# Nanobody substitutions at an interface with an actinomycete heme oxygenase

Target, heme oxygenase from Actinomycetes: MTFSATLRTETMDDHQVANGAEFVRVLFDQRLSLAGFAALVAQHYFIYRVLEEATDAMADDPVAGPFASPELRRLPALEQDLAHLYGPEWASIIEPGPATVAYTERLREVAFTWPGGFVAHHYTRYLGDISGGQAVGAVTERQHGIVDHAGTRFYVFDRIPDRKAFKARYHELLNTSPWDEAERERIIEESRIAYRHNAAVFTDLERHLPQYLVAS

Starting nanobody (VHH): EVQLVESGGGVVQPGGSLRLSCAASGFNIEVFPMYWYRQAAGIERELIAAINPNGGTTYVDSVKGRFTISRDNSENTMYLQMNSLRAEDTGLYYCARPKKVGVHDPDQSLLIWGQGTLVTVSS

A model of the two together, with the target as the first chain:
């Protein structure tokens, strides 16, 4: 079994916990208010700001650097989304929640100095975004009558016209990276930790879910 | 630039009605909790009505059943319908929103305010 297949299999339960969060179910059921969606975008901003700082720090690393694809950059889209959703002073309005702080602290601990740790966090965010993000964007746009991706640009990857081909190249990078078995196990474990941080962000948002549910 | 502009105040007899408007610009009213406060002469501003992003509303006891808070997201405007007005409803009416939002409770003392609109209830 290839490393990319092992990584997917060994992290499947943690990934499914994150994807099964009540917040995610409410979103797909079209029961999430625009305020609830904006709150998610705000937490994404803080996470991707740190992750993309790490990407810049790792750009010349011989192991991590090949993963630093500029086509994946989300921060410019997130800034456009937040300016639309909250207005031009969005940066002074939003705050990270406790789980987002913990997540960014883990990113600073591992993703700037450990190439395998960087790849673990990079993989769990960006491959999820490419695989499932289009559906989230489409549902949200339909529910709220969004045109021209106003507020949902995070889910649009203009520079990746062939997502299947991009994912195949990403998996090839995973499978040809010079990791021994011990390092592969460390990367798998850090990927599980990353998915648990993803789930915790949804748990934070769920504390406010009664005010984020639309009236039917 | 974030602005909140109240309008619709005026002079009305007891038992009368007024509808206040709060036109918001520079942000999307749908994504914030929004508030109406009032200030009678010599008294601190008091919260009288709130509308949550999901449309849920709360009122202080003195206005329940007489006042209705609502909003029109397409016009980016919040309203306060005031019926059965009393002399004690006289005052300056402000709309407000919190300065910050997030996954923790916003500090209500940190609000952005409009300029206010005067309501006078007198014979």
């Amino acid at each position: 079994m290839t490393f990319s297949a092992t990584l997917r299999t060994e992290t499947m339960d943690d990934h499914q916990v994150a994807n099964g969060a009540e917040f995610v179910r409410v979103l797909f059921d079209q029961r999430l208010s625009l305020a609830g969606f904006a709150a998610l975008v705000a937490q994404h901003y803080f996470i991707y700001r740190v992750l993309e700082e790490a990407t810049d720090a790792m750009a010349d690393d011989p192991v991590a650097g090949p993963f630093a694809s500029p086509e994946l950059r989300r921060l410019p889209a997130l800034e456009q989304d937040l300016a639309h959703l909250y207005g031009p002073e969005w940066a002074s309005i939003i705050e990270p929640g406790p789980a987002t702080v913990a997540y960014t602290e883990r990113l600073r601990e591992v993703a700037f100095t450990w190439p395998g740790g960087f790849v673990a966090h990079h993989y769990t965010r960006y491959l999820g975004d490419i695989s499932g993000g289009q559906a989230v964007g489409a549902v949200t746009e339909r529910q709220h009558g969004i045109v021209d991706h106003a507020g949902t640009r995070f889910y649009v990857f203009d520079r990746i016209p062939d997502r299947k081909a991009f994912k195949a190249r990403y998996h090839e990078l995973l499978n040809t990276s010079p990791w021994d078995e011990a390092e592969r196990e460390r990367i798998i474990e850090e990927s599980r930790i990353a998915y648990r941080h993803n789930a915790a962000v949804f748990t934070d948002l769920e504390r406010h879910l009664p005010q984020y549910l639309v009236a039917s | 630039e974030v602005q909140l502009v109240e309008s619709g105040g005026g002079v009305v007899q007891p038992g009368g009605s007024l509808r206040l408007s709060c036109a918001a610009s520079g942000f999307n009213i749908e994504v914030f909790p929004m508030y109406w406060y009032r200030q009678a002469a010599g008294i601190e501003r008091e919260l009288i009505a709130a509308i949550n992003p999901n449309g849920g509303t709360t009122y202080v006891d003195s206005v329940k059943g007489r006042f209705t808070i609502s909003r029109d997201n397409s016009e980016n405007t919040m309203y306060l319908q005031m019926n059965s007005l009393r002399a004690e409803d006289t005052g300056l009416y402000y709309c407000a929103r919190p300065k910050k939002v997030g996954v923790h409770d916003p500090d209500q003392s940190l609000l952005i305010w409009g300029q206010g609109t005067l309501v006078t209830v007198s014979s």

The site on the target comprised the helical residues Leu34 and Ala35, a helix-and-loop stretch from Leu85 to Glu95, and the C-terminal segment around Leu213. In the starting model, the binder's CDR1 lay against Leu34, Ala35, Tyr86 and Ile93, CDR2 reached Ala35 and the C-terminal segment, and CDR3 ran along Ser92 to Glu95. Both chains are numbered sequentially, without an antibody numbering scheme.

Nothing here was measured, and all structures and outcomes are computed predictions. Each variant was made from, and compared with, the best design so far, termed the incumbent.

## The CDR loops around target Tyr86 and Ile93

With binder Val103 changed to Ser, the predicted interface became neither stronger nor weaker. Neither side chain made a lasting contact with the target, which probably explains why this CDR3 position tolerated a hydroxyl in place of a methyl group. The starting design remained the incumbent.

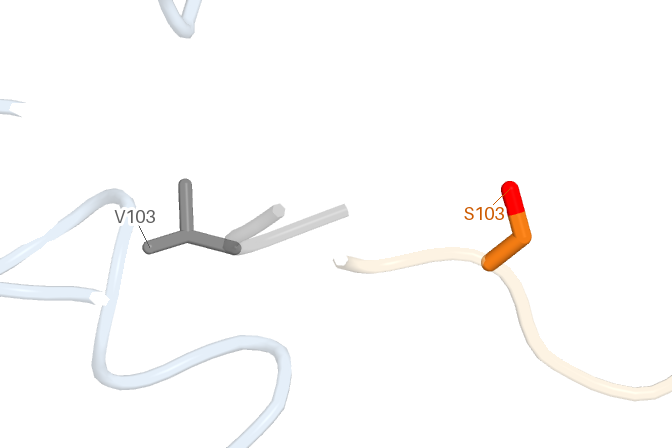
Val103 to Ser is shown with the old binder laid onto the new pose, the old side chain gray and the new one orange, while target residues, blue in close-ups, are too distant to appear. In every panel, a dashed line is a polar contact in that particular model; only those that persist from model to model count as bonds in the text.

The variant combining Asn28 to Asp with Phe32 to Leu probably sank far below the incumbent in modelled affinity. In CDR1, Asn28 had grazed target Leu85, and Phe32 had rested against target Tyr86 and Ile93. The variant could not be placed reliably on the target, so the loss could not be traced to either the added charge or the missing ring.

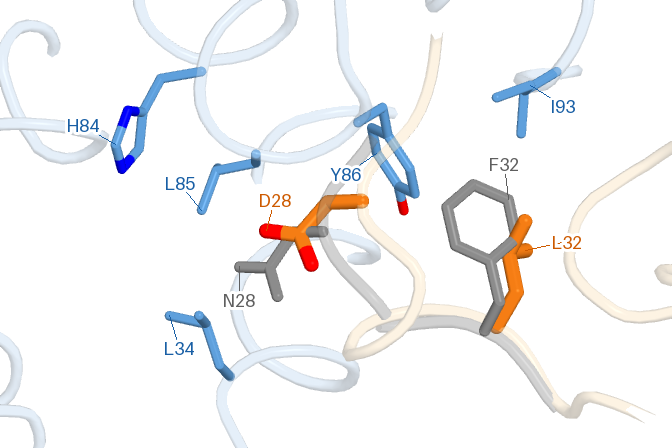
Asn28 to Asp and Phe32 to Leu are shown with target Leu34, His84, Leu85, Tyr86 and Ile93.

Under Glu30 to Arg and Val101 to Ile, predicted affinity went down sharply. Binder Glu30 had lain against target Leu34, while Val101 had contacted target Tyr86 and Ile93 and formed a main-chain hydrogen bond with the latter. No dependable binding mode remained. An extra methyl group may have crowded that bond, although the charge reversal at position 30 could also have contributed.

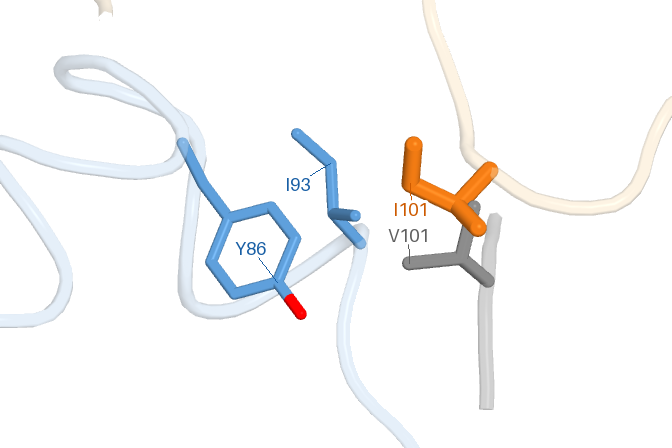
Val101 to Ile is shown beside target Tyr86 and Ile93.

Asn28 to Ile left the modelled interface about as strong as before. Where Asn had only brushed target Leu85, Ile packed against His84 and Leu85 and made a main-chain hydrogen bond with Leu85. Binder Val31, however, traded target Leu34 and Ala35 for Ala38, and binder Asn54 lost its bond to target Leu213. Gains and losses apparently cancelled, and the substitution was not kept.

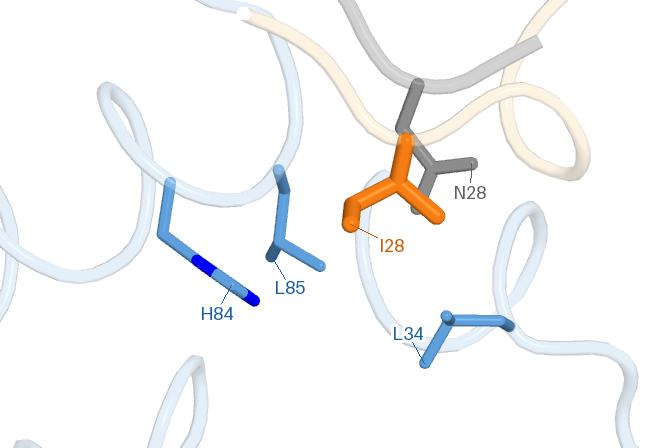
Asn28 to Ile is shown with target Leu34, His84 and Leu85.

## The target's C-terminal segment and the Ser92 to Glu95 stretch

The variant carrying Asn54 to Ser and Val103 to Ile probably stayed level with the incumbent in predicted affinity. In CDR2, Asn54 had hydrogen-bonded to the backbone of target Pro210 and Leu213. Ser kept these bonds and added others to Gln211 and Tyr212, while binder residue 103 still found no stable partner. The richer polar network brought no evident benefit, perhaps because such bonds largely replace bonds to water, and the incumbent stood.

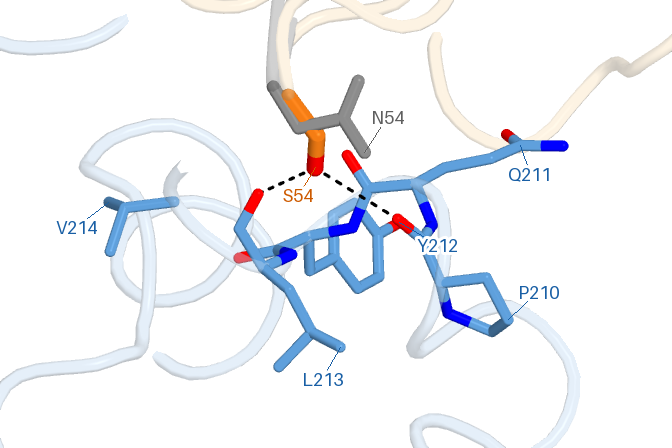
Asn54 to Ser is shown against target Pro210 through Val214.

Under His104 to Phe, computed affinity for the target went up. The binder's histidine had scarcely reached target His208, whereas Phe packed against His208, Gln211 and Tyr212. The backbone of binder Gly102 also gained a hydrogen bond to His208. A nonpolar ring sheds water more readily than an imidazole and probably covered this partly aromatic helical surface better. This variant became the incumbent.

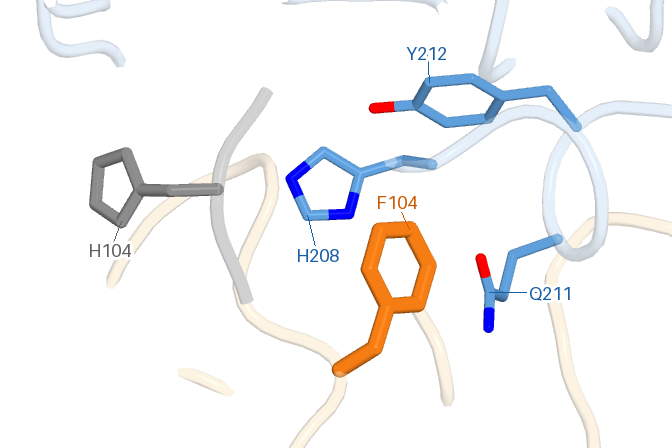
His104 to Phe is shown with target His208, Gln211 and Tyr212, the old binder laid onto the new pose.

Lys100 to Arg weakened the predicted interface. The binder's lysine had hydrogen-bonded to the backbone of target Ser92 and formed a salt bridge with Glu95. Arg still lay against Ile93 and Glu95 but made neither polar interaction. Binder Val101 also lost contact with target Ile94, and Gly102 its bond to target His208. Charge alone thus seemed insufficient, with the compact ammonium group fitting better than the broad guanidinium.

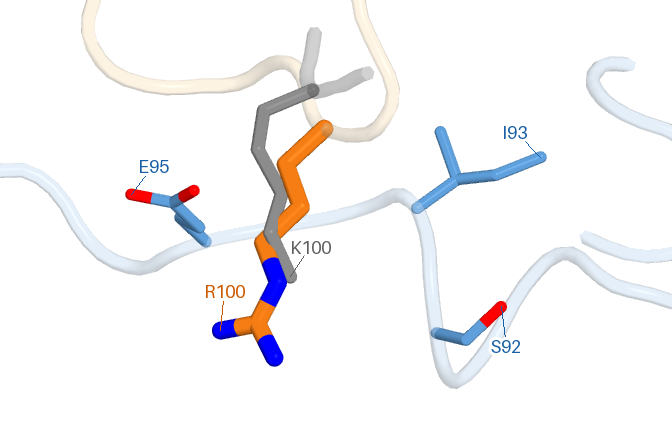
Lys100 to Arg is shown with target Ser92, Ile93 and Glu95.

The Asn54 to Pro variant's expected affinity probably fell far below the incumbent's. Pro contacted target Gln211 through Val214 but, having no hydrogen-bond donor, could not replace the bonds to Pro210 and Leu213. CDR3 also rearranged: Gly102 switched from target His208 to Tyr212, Val103 met target Gly97 and Leu205, and Val101 lost its packing against target Ile93 and Ile94. The rigid ring may have shifted the binder's seating as a whole.

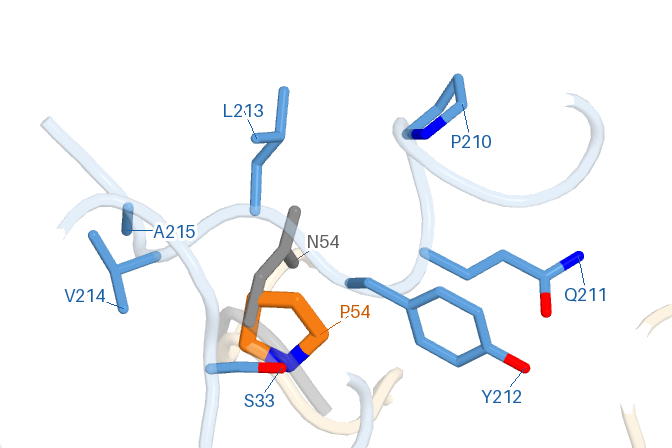
Asn54 to Pro is shown with target Ser33 and Pro210 through Ala215.

Under Lys100 to Arg together with the reversion of Phe104 to His, predicted affinity went down. Arg again lacked the bond to target Ser92 and the salt bridge with Glu95, and His104 no longer held onto the target's C-terminal segment. Binder Asn28 also lost a hydrogen bond that it made in the incumbent to the backbone of target Leu85. Given the single substitutions, both changes probably contributed.

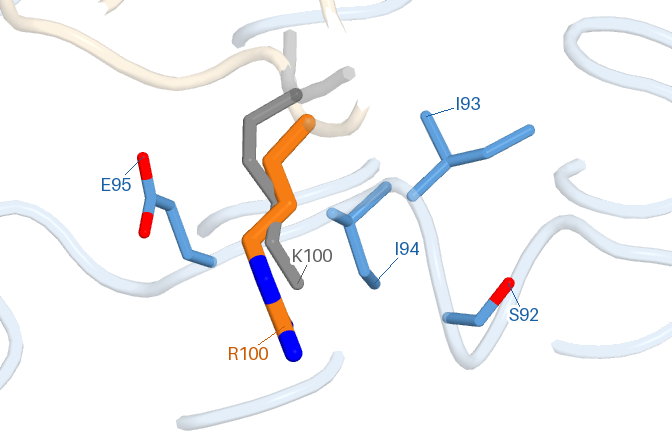
Lys100 to Arg is shown beside target Ser92 through Glu95.

## The hydrophobic surface at target Tyr86 and its flanks

With Val101 changed to Leu, the modelled interface became much weaker. The binder's valine had fitted against target Tyr86, Ile93 and Ile94 while its backbone paired with Ile93. With Leu, no convincing complex emerged. As this substitution stood alone, it suggested that there was little room for a longer side chain so close to the target backbone, consistent with the earlier Ile101 variant.

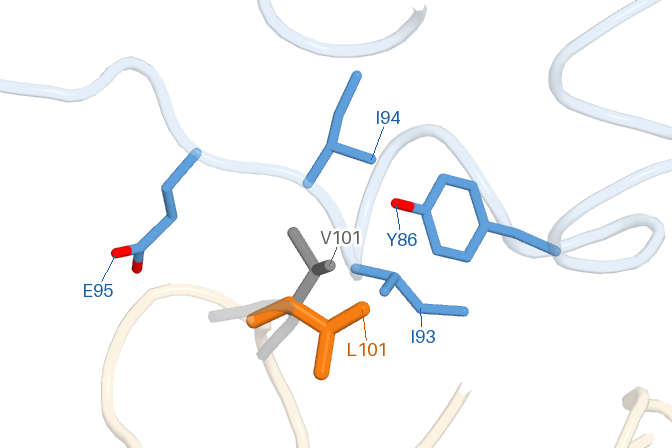
Val101 to Leu is shown with target Tyr86, Ile93, Ile94 and Glu95.

Asn28 to Ile, now made in the Phe104 background, probably dropped predicted affinity far below the incumbent's. Ile contacted target Leu85 and Tyr86 but gave up the side-chain hydrogen bond to the Leu85 backbone. That bond had been absent from the starting design, which may explain why the same substitution had been neutral there.

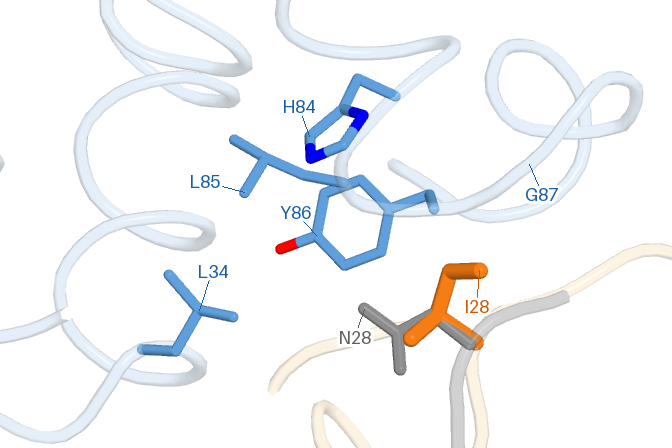
Asn28 to Ile is shown with target Leu34 and His84 through Gly87.

Under Val31 to Ile, computed affinity declined. Both binder side chains touched target Leu34, Ala35 and Tyr86, so the contacts did not explain the difference. Valine may already have filled the available space.

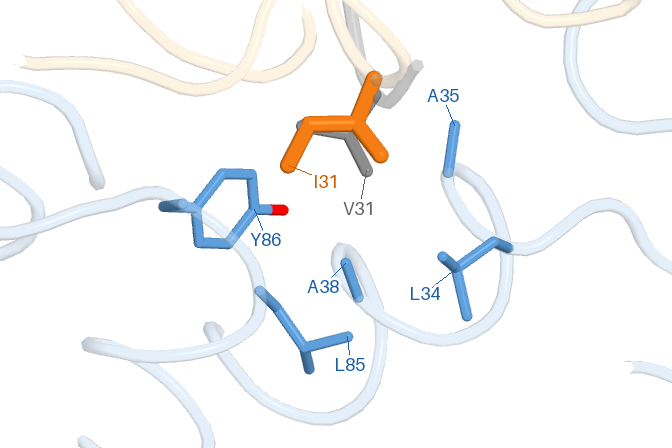
Val31 to Ile is shown among target Leu34, Ala35, Ala38, Leu85 and Tyr86.

Phe32 to Ser combined with Asn54 to Leu made the predicted interface far weaker. The variant had no trustworthy placement on the target. Ser removed most of the nonpolar surface that had faced target Tyr86 and Ile93, and Leu removed the amide that had bonded to target Pro210 and Leu213. Either change, or both, could have been responsible.

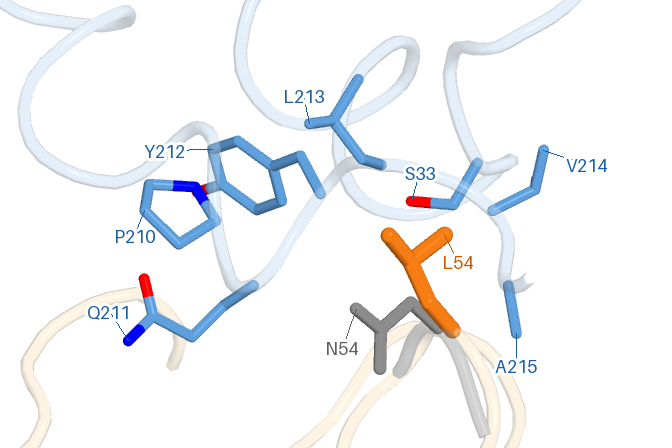
Asn54 to Leu is shown with target Ser33 and Pro210 through Ala215, the variant laid onto the earlier design's pose.

The variant with Asn54 to Gly and Val101 to Ala probably rose far above the incumbent in modelled affinity. Gly54 exchanged the asparagine's bonds for a main-chain hydrogen bond with target Ala215, and binder Asn52 came to rest against target Gln211. Ala101 retained the valine's contacts with target Tyr86, Ile93 and Ile94, including the backbone pairing, although binder Gly102 lost its bond to target His208. Smaller residues may have let both loops settle closer, but their separate contributions were not resolved. Both were carried forward in the new incumbent.

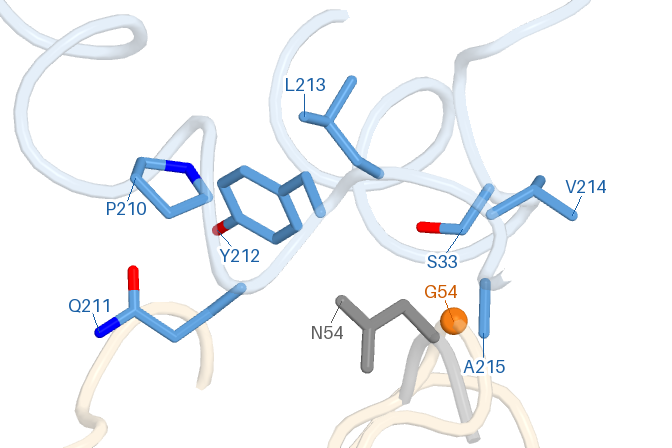
Asn54 to Gly is shown with target Ser33 and Pro210 through Ala215.

Under Phe32 to Leu alone, predicted affinity went up. Phe had packed against target Tyr86 and Ile93, whereas Leu merely skimmed Ile93, and binder Lys100 lost its Ile93 contact and its salt bridge with Glu95. The gains lay elsewhere: the backbones of binder Glu1 and Gly26 bonded to target Glu89, and that of Asn28 to target Tyr86. Removing the ring may have let CDR1 approach more closely. The earlier loss with Leu32 therefore probably reflected the accompanying Asp28 or the different background. This variant became the incumbent.

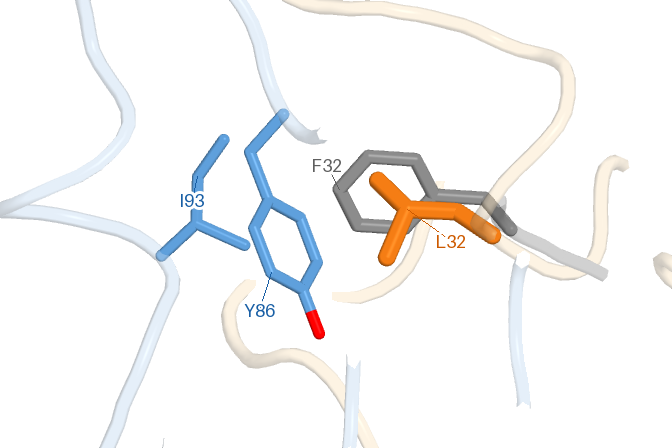
Phe32 to Leu is shown beside target Tyr86 and Ile93.

## The rim at target Tyr212, Ser92 and Glu89

With Phe104 changed to Tyr, the computed interface became weaker. The binder's ring still met target His208 and Gln211 but no longer reached Tyr212. The hydroxyl may have displaced the ring or been costly to bury. Together with the His104 results, this suggested a preference for a wholly nonpolar ring.

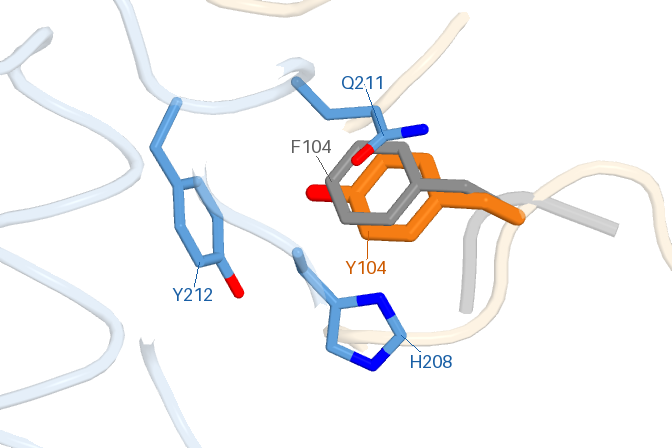
Phe104 to Tyr is shown with target His208 and Gln211.

The Lys99 to His variant probably sank below the incumbent in predicted affinity. Either binder residue made only glancing contact with target Ser92 and Ile93. Packing against Ile93 was redistributed, with binder Leu32, Arg97 and Lys100 gaining it and Ala101 losing it, while Val31 parted from target Leu85. The direct contacts offered no explanation, and an indirect effect on the shape of CDR3 seemed plausible.

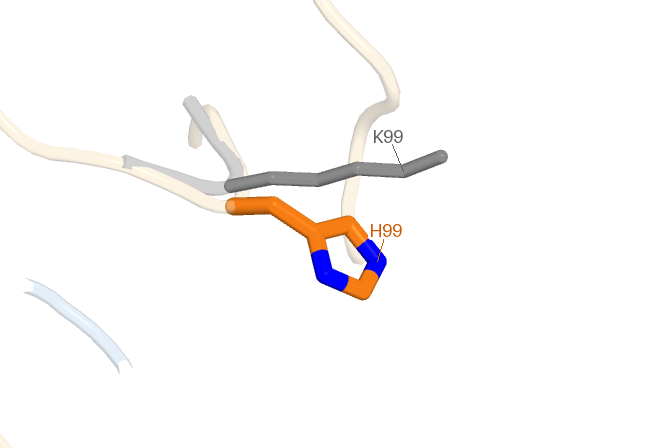
Lys99 to His is shown with no target residue near enough to be drawn.

Under Gly26 to Met, expected affinity held steady. Met preserved the main-chain hydrogen bond with target Glu89 and added packing against Pro88 and Glu89, and binder Arg97 reached target Ile93. In return, binder Glu1 and Val2 lost their contacts with Glu89, and Val31 its contact with target Leu85. The new side chain apparently just replaced existing interactions, and it was not retained.

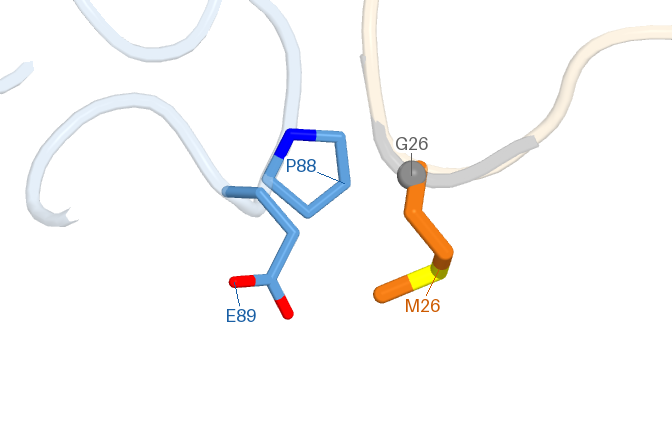
Gly26 to Met is shown with target Pro88 and Glu89.

## The interface as a whole

The best design overall carried Phe32 to Leu, Asn54 to Gly, Val101 to Ala and His104 to Phe. Its interface was modelled with confidence, and its predicted binding was far stronger than that of the starting nanobody.

Final design: EVQLVESGGGVVQPGGSLRLSCAASGFNIEVLPMYWYRQAAGIERELIAAINPGGGTTYVDSVKGRFTISRDNSENTMYLQMNSLRAEDTGLYYCARPKKAGVFDPDQSLLIWGQGTLVTVSS

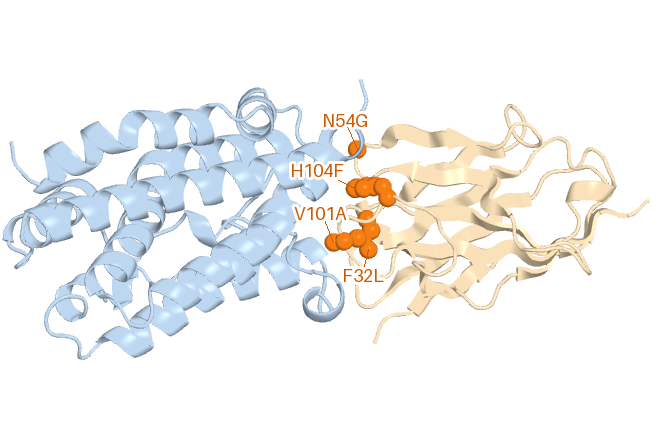
The whole final complex is shown with the target pale blue, the binder pale orange and the side chains that differ from the start as orange spheres.

The predictions favored a binder whose backbone lay close enough to hydrogen-bond with the target, joining binder Gly26 to Glu89, Asn28 to Tyr86, Gly54 to Ala215, Ala101 to Ile93 and Gly102 to His208. Small residues at binder positions 54 and 101 were favored as a pair, and in that setting Leu was preferred to Phe at 32. Nonpolar packing was best supplied by Val31, between target Leu34, Ala35 and Tyr86, and by Phe104, against target His208, Gln211 and Tyr212. Binder Asn28 and Lys100 provided side-chain donors for the backbone of target Leu85 and Ser92, respectively.

The predictions disfavored side chains larger than Val at binder positions 31 and 101, Pro at 54, Arg at 100, His at 99, polar rings at 104, and Ile at 28 once the asparagine's hydrogen bond had formed. Changes at 26 and 103 made little difference. Apart from the ring at 104, the models rewarded a close backbone fit more than added side-chain bulk.